# A minibinder against a bacterial DUF1499 domain-containing protein

Target, a DUF1499 domain-containing protein: MNAPRTRSLLIASLSLITAACAGTRPAQVGIQQAGLAACPSSPNCVSSDSSDSAHRVAPFVLNSPPAKAWKTVRAVVAALPDTQVVAASASRLHAESTSEIFGFVDDLELQLRPSQGLIAVRSASRLGYGDMGVNRRRVEELRAALIARGVVR

Starting minibinder: QYITPEEIAFARQRFKVDYDYYKSQIKNSKKGSPERIYLEAQLKELEKQMKAFKKKLKKQKAAQ

Folding the sequences together gives this model.
């Protein structure tokens, strides 16, 4: 199912609507919930917000001004093989990586955290239990690409 | 598109692990629960992908 125009456009429109609605409060509690979703017990998920070693990966540590790094991150993620950006904002990026052979979809999610000097990352499979290390490998390959461009260290 | 022997081995291992996982989780879940309904839907989707993969392999063998 590769009809990105409808879902990507709807997500972007909804984000603008929620930002324009006065329901957004100063975010003391929402900021505490700003972490990426927790990994399930299955090993097909890695996250820089996880505390246990089975799911843990290092966050990307910024090596340039946050907005500049973020622009580069969005470009690099959009260029990854078999990968499509499905939602993006000033601080969030969601991409889907689809295996042509199997049809499985993995979700790659990034969150820019300027006050911590880092980008949080999560990569997880939607279906199944095991991933043969694919999600961790995706994160580390992305890290290497961003290091090569000087925006993370 | 040619599927290499390494990709076939990877797919078979991944499908087996995932299938056994869902069967076990369903067996251990409460009948009629939202958890079981979700797990059964995931297994059904996995079975569709297993079937599609087998069809791709059959087409590849027939073309060789």
């Amino acid at each position: 199912m590769n009809a990105p125009r409808t879902r990507s456009l709807l997500i972007a429109s909804l984000s603008l609507i929620t930002a324009a609605c006065a329901g957004t409060r100063p975010a003391q509690v929402g900021i505490q919930q700003a972490g990426l979703a927790a990994c399930p017990s299955s090993p097909n998920c890695v996250s820089s917000d996880s505390s246990d070693s089975a799911h843990r990966v290092a966050p990307f540590v910024l090596n340039s001004p946050p907005a500049k790094a973020w622009k580069t991150v969005r470009a690099v993620v959009a260029a990854l093989p078999d990968t499509q950006v499905v939602a993006a904002s000033a601080s969030r990026l969601h991409a889907e990586s689809t295996s042509e052979i199997f049809g499985f979809v993995d979700d790659l999610e990034l969150q820019l955290r300027p006050s911590q000097g880092l980008i949080a990352v999560r990569s997880a499979s939607r279906l199944g239990y095991g991933d043969m290390g694919v999600n961790r490998r995706r994160v580390e390959e992305l890290r290497a690409a961003l290091i090569a461009r000087g925006v993370v260290r | 598109q040619y599927i290499t022997p390494e990709e076939i081995a990877f797919a078979r291992q991944r499908f087996k692990v995932d299938y056994d996982y869902y069967k076990s989780q369903i067996k251990n879940s409460k009948k009629g629960s939202p958890e079981r309904i979700y797990l059964e839907a995931q297994l059904k989707e996995l079975e569709k992908q297993m079937k599609a993969f087998k069809k791709k392999l059959k087409k590849q063998k027939a073309a060789q």

All structures and binding effects described here were predicted by computation, and none was measured in an experiment.

## Round 1: R to K at position 14

R14, in the binder's first helix, lay against target F104 and D131 and formed hydrogen bonds with S125 and the G130 backbone. Upon its mutation to K, the complex was predicted to form about as readily, and the starting design remained the baseline.

Lysine kept the F104 contact and the bond to G130 but let go of S125 and D131. A long, positively charged side chain seemed sufficient without arginine's full set of interactions.

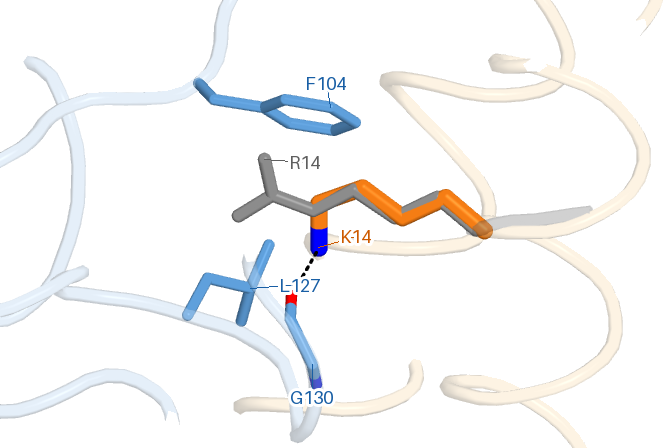
R to K at position 14, with the old binder laid onto the new pose, showing the old side chain in gray, the new one in orange and target F104, L127 and G130 in blue. The close-ups each come from a single predicted structure, whose polar contacts are dashed; some don't hold up in repeat predictions, and the text doesn't count them.

## Round 2: R to T at position 14

The same arginine, which bridged target F104, S125, G130 and D131, was replaced by threonine. The prediction was that binding would probably be compromised, so R14 stayed.

The variant could not be placed reliably on the target. Threonine is short and uncharged, and presumably lacked the reach that arginine and lysine shared.

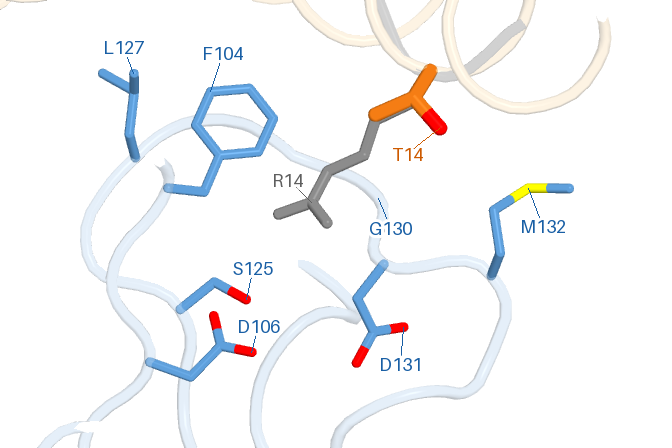
R to T at position 14, with the variant laid onto the earlier pose near target F104, S125, G130 and D131.

## Round 3: E to D at position 7

E7, in the binder's first helix, only grazed target I101 and F102. The variant with D at this position was built from the baseline and was predicted to be the stronger binder. It became the new baseline.

D7 settled against target F102, and binder Q1 gained a contact with target I101. Since the charge was unchanged, the shorter side chain may have let the binder's N-terminal end fit more closely against this hydrophobic loop.

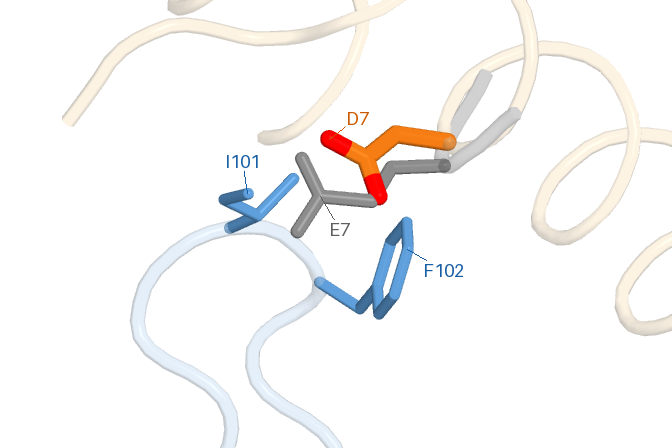
E to D at position 7, with the old binder laid onto the new pose beside target I101 and F102.

## Round 4: E to K at position 45

E45, in the binder's second helix, rested on target L127. In the variant with K here, the binder's predicted hold on the target was essentially unchanged, and E45 was retained.

Lysine also rested on L127. The contact probably relied on the methylene groups common to both side chains, with the terminal charge mattering little.

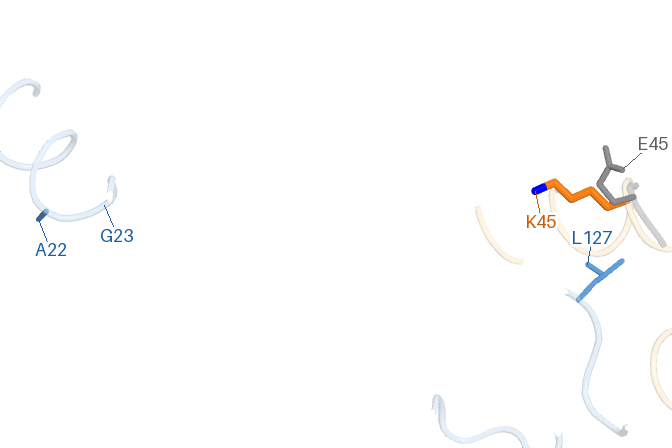
E to K at position 45, with target A22, G23 and L127.

## Round 5: D to N at position 18

D18, in the binder's first helix, sat against target G128 and hydrogen-bonded to the backbone of Y129 and G130. Applied to the baseline, its mutation to N was computed to be roughly neutral for binding and was not adopted.

Asparagine preserved those interactions. Elsewhere, binder L46 and Q49 gained contacts with target F104 and G103, respectively, while binder R14 lost its bond to G130. A compact hydrogen-bonding group appeared to matter more at position 18 than a negative charge.

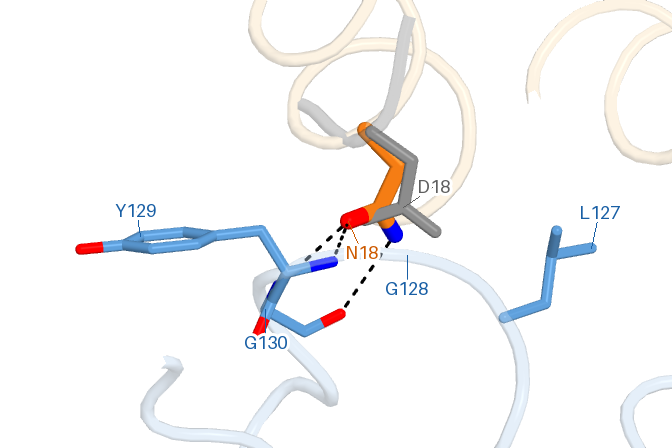
D to N at position 18, with target L127, G128, Y129 and G130.

## Round 6: D to K at position 18

Lysine next replaced the aspartate that engaged the target loop from G128 to G130. Taken on its own, this mutation appeared in the prediction to disfavor binding strongly, and D18 stayed.

No dependable pose emerged. A likely explanation is that lysine, being long and unable to accept hydrogen bonds, could not meet the loop's backbone as aspartate and asparagine did.

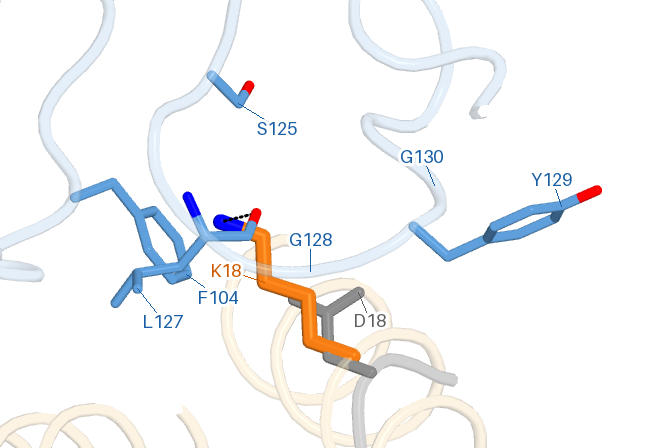
D to K at position 18, with target F104, S125 and the loop from L127 to G130.

## Round 7: Q to K at position 13

Q13, in the binder's first helix, touched target M132. Upon its mutation to K, the complex was expected to form about as readily as before, and the baseline stood.

K13 maintained the contact. The flexible methionine apparently accepted the aliphatic stem of either residue.

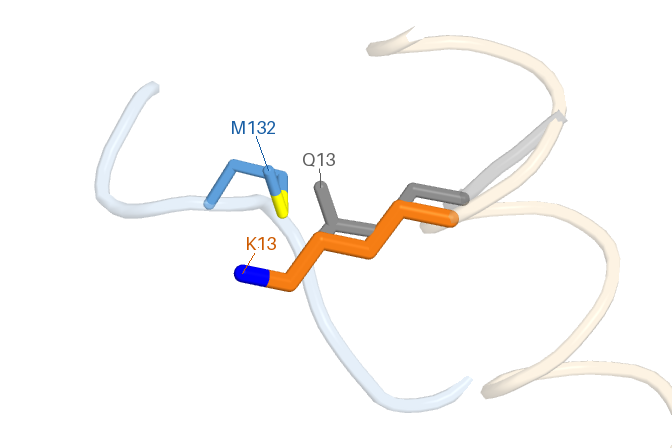
Q to K at position 13, with target M132.

## Round 8: A to G at position 11

A11, in the binder's first helix, lay against target F102. With glycine in its place, binding was predicted to improve, and the mutation joined D7 in the baseline.

G11 scarcely reached F102, but binder F15 now met that ring. Binder D7 lost its contact with F102, and binder Q49 its contact with target F104. Glycine usually costs helix stability, so removing the methyl group may have compensated by making room for the aromatic rings to meet.

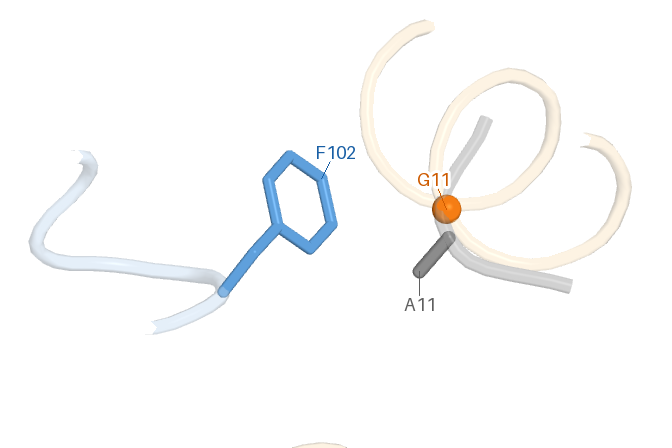
A to G at position 11, with target F102.

## Round 9: Y to M at position 2

Y2, in the binder's N-terminal loop, made only glancing contact with target I101. The variant with M here was modelled as neither clearly stronger nor weaker in binding than the baseline, and Y2 was kept.

Methionine likewise only brushed I101, which suggested that this position contributed little to the interface.

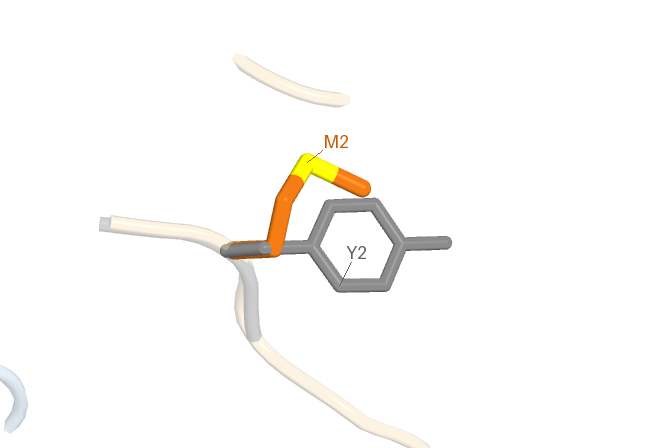
Y to M at position 2, with no target residue near enough to be drawn.

## Round 10: I to W at position 3

I3, also in the binder's N-terminal loop, nestled against target I101. In the variant with W here, the binder's computed hold on the target was far weaker, and the mutation was discarded.

Tryptophan still touched I101, so the contacts did not explain the loss. Its bulky ring may have been hard to accommodate where a smaller aliphatic group had fitted.

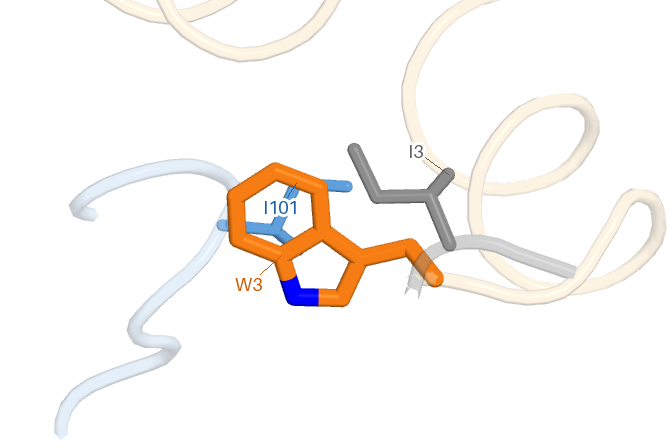
I to W at position 3, with target I101.

## Round 11: Y to W at position 21

Y21, in the binder's first helix, leaned on target Y129. Applied to the baseline, its mutation to W was predicted to be about neutral for binding and was not carried forward.

Tryptophan kept the Y129 contact, although binder E45 lost one with target C21. Either aromatic ring seemed an adequate partner for the target's tyrosine.

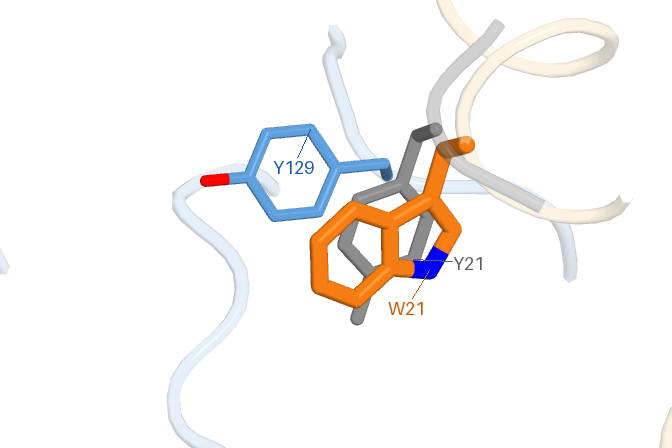
Y to W at position 21, with target Y129.

## Round 12: Y to Q at position 22

Y22, in the binder's first helix, covered target L127 and G128 and hydrogen-bonded to the G128 backbone. Taken alone, its mutation to Q appeared to disfavor binding in the model, so Y22 remained.

Glutamine made no lasting contact with the target. New contacts from binder R14 to target G130 and from binder V17 to target Y129 did not make up for this. Tyrosine probably served by combining a broad packing surface with a hydroxyl group that could reach the backbone.

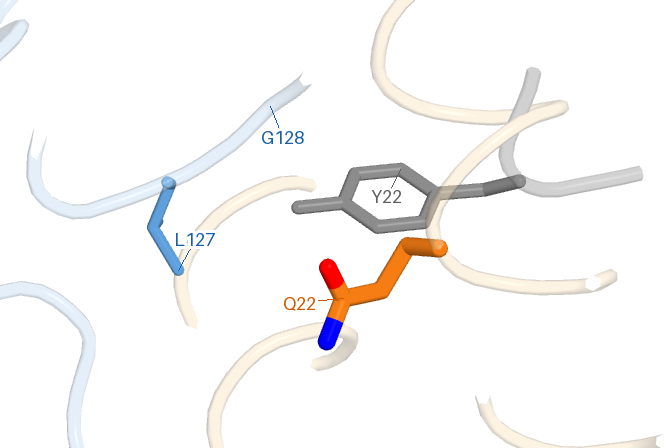
Y to Q at position 22, with target L127 and G128.

## Round 13: Q to L at position 49

Q49, in the binder's second helix, formed a hydrogen bond with the backbone of target G103. Upon its mutation to L, the complex was predicted to form far more readily. L49 entered the baseline alongside D7 and G11.

Leucine gave up the hydrogen bond and fitted against target G103, F104 and L127, while binder L46 also gained contact with F104. Burying this hydrophobic patch was probably worth more than a polar bond that had to compete with water.

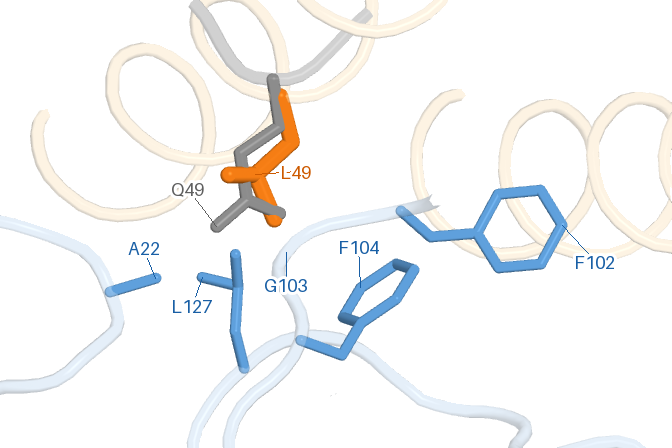
Q to L at position 49, with target A22, F102, G103, F104 and L127.

## Round 14: I to V at position 3

Binder I3, in contact with target I101, was shortened to valine. The calculation indicated that binding would probably be little affected, and I3 was retained.

Valine still reached I101. Together with the tryptophan result, this suggested that the site tolerated a small trim much better than a large increase in bulk.

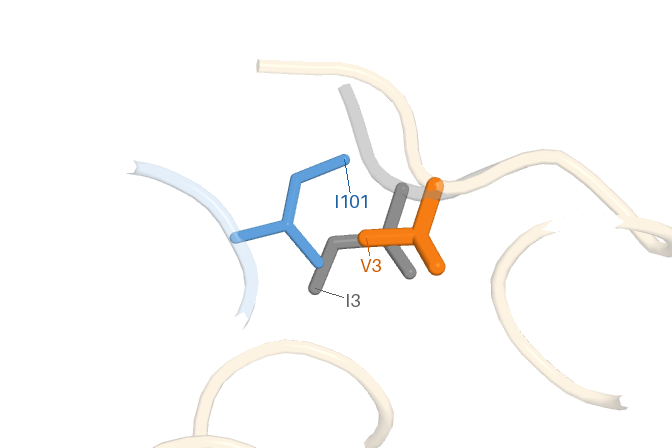
I to V at position 3, with target I101.

## Round 15: D to V at position 18

Binder D18 touched target G128 and bonded to the backbone of Y129 and G130. The variant with V here was built from the baseline and was predicted to be much the weaker binder. It was set aside.

Valine touched target F104 and G128 but lost the hydrogen bonds. Binder R14 lost its bond to G130, and binder Q1 and L49 parted from target I101 and L127, respectively. Binder R14 and Y21 gained contacts with target M132 and G128, but added packing apparently could not replace a polar partner for the loop's backbone.

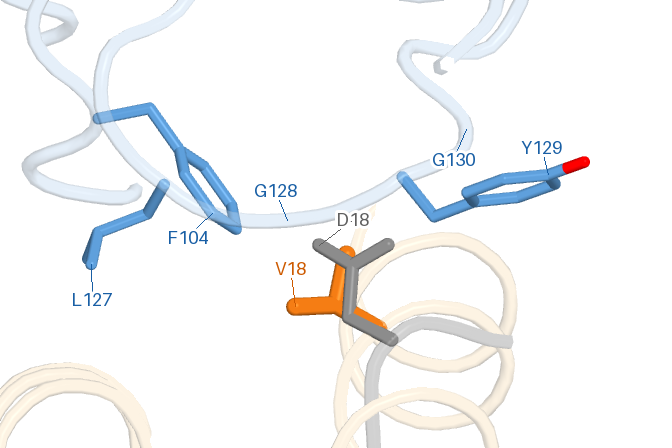
D to V at position 18, with target F104 and the loop from L127 to G130.

## Round 16: E to K at position 45

Binder E45, still resting on target L127, was again changed to lysine, now with L49 a helical turn away. In this variant, the binder's modelled hold on the target was about the same, and the baseline was kept.

K45 preserved the L127 contact. The agreement with round 4 supported the inference that the sign of the charge mattered little here.

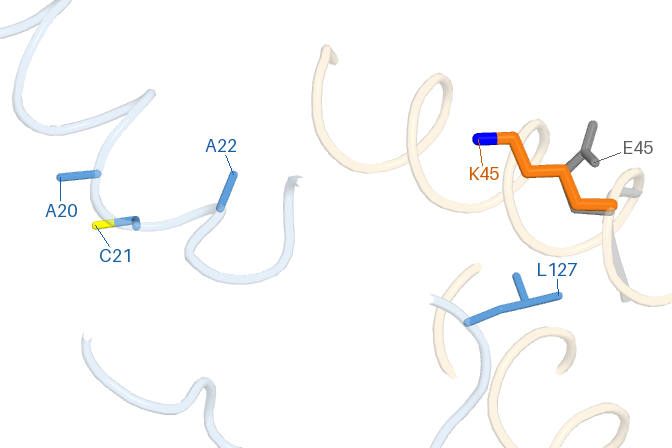
E to K at position 45, with target A20, C21, A22 and L127.

## Round 17: G to I at position 11

Binder G11 had only marginal contact with target F102. Applied to the baseline, its mutation to I was predicted to disfavor binding, and glycine stayed.

Isoleucine pressed against target F102 and F104, while binder F15 lost F102. Binder D7 shifted from target I101 to F102, and binder R14 and V17 gained contacts with target M132. As with alanine, a side chain at position 11 seemed to keep F15 from F102, a loss that the new contacts did not repay.

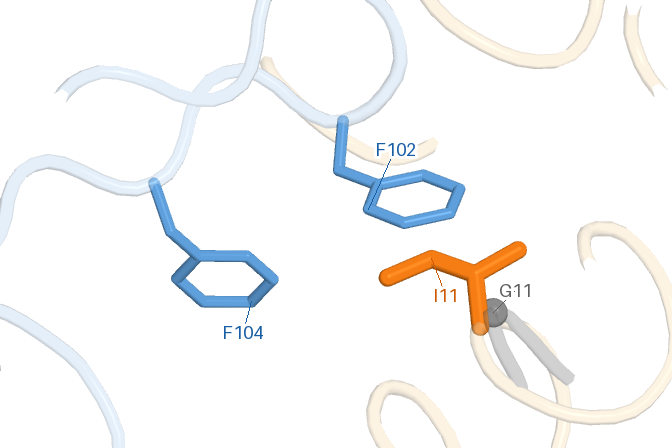
G to I at position 11, with target F102 and F104.

## Round 18: R to N at position 14

Binder R14 lay along target F104 and D131 and bonded to S125 and the G130 backbone. Taken on its own, its mutation to N was computed to disfavor binding strongly, and arginine was kept.

Asparagine only skimmed F104 and G130 and formed neither hydrogen bond. This fitted the lysine and threonine results, since polarity alone seemed insufficient, although these variants did not separate length from positive charge.

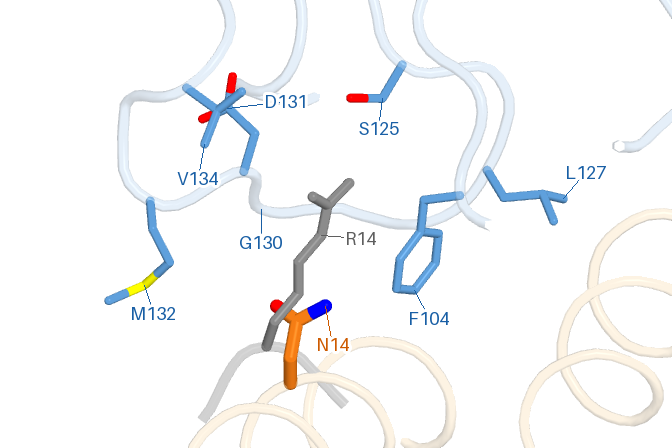
R to N at position 14, with target F104, S125, G130, D131 and M132.

## The final design

The best design was the baseline established in round 13. It carried E to D at position 7, A to G at position 11 and Q to L at position 49, and was predicted to bind far better than the starting minibinder, with a confidently modelled interface.

Final sequence: QYITPEDIAFGRQRFKVDYDYYKSQIKNSKKGSPERIYLEAQLKELEKLMKAFKKKLKKQKAAQ

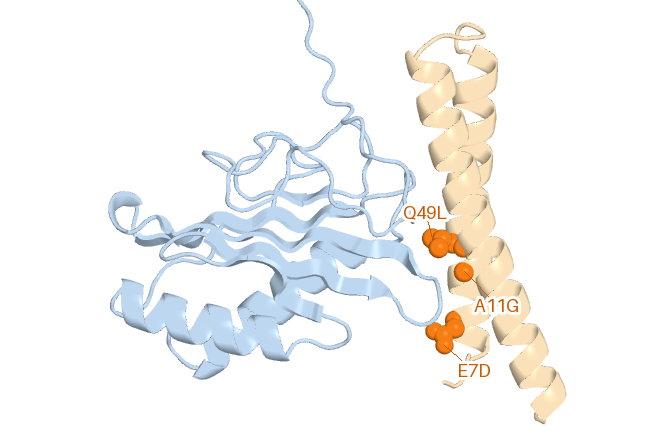
The whole final complex, with the target in pale blue, the binder in pale orange and the side chains that differ from the start as orange spheres.

## What the target wants from a binder

The predictions favored hydrophobic cover for target I101, F102, F104 and L127. Leucine at binder position 49 gave the largest predicted gain, with L46 packing beside it. Glycine was preferred at position 11, apparently leaving room for binder F15, and a modest aliphatic residue, I or V, suited position 3. The shorter aspartate was favored over glutamate at position 7. Binder F10 and F53 also covered this surface, and K56 bonded to the backbone of target E100 and I101, but these positions were not varied.

Along the target stretch from S125 to D131, the predictions favored specific polar partners: a long, positive R or K at binder position 14, a compact hydrogen-bonding D or N at 18, and tyrosine at 22. Positions 2, 13, 21 and 45 tolerated the replacements tried.

The changes to avoid, by the same predictions, were short neutral residues at 14, lysine or valine at 18, glutamine at 22, and added bulk at 3 or 11.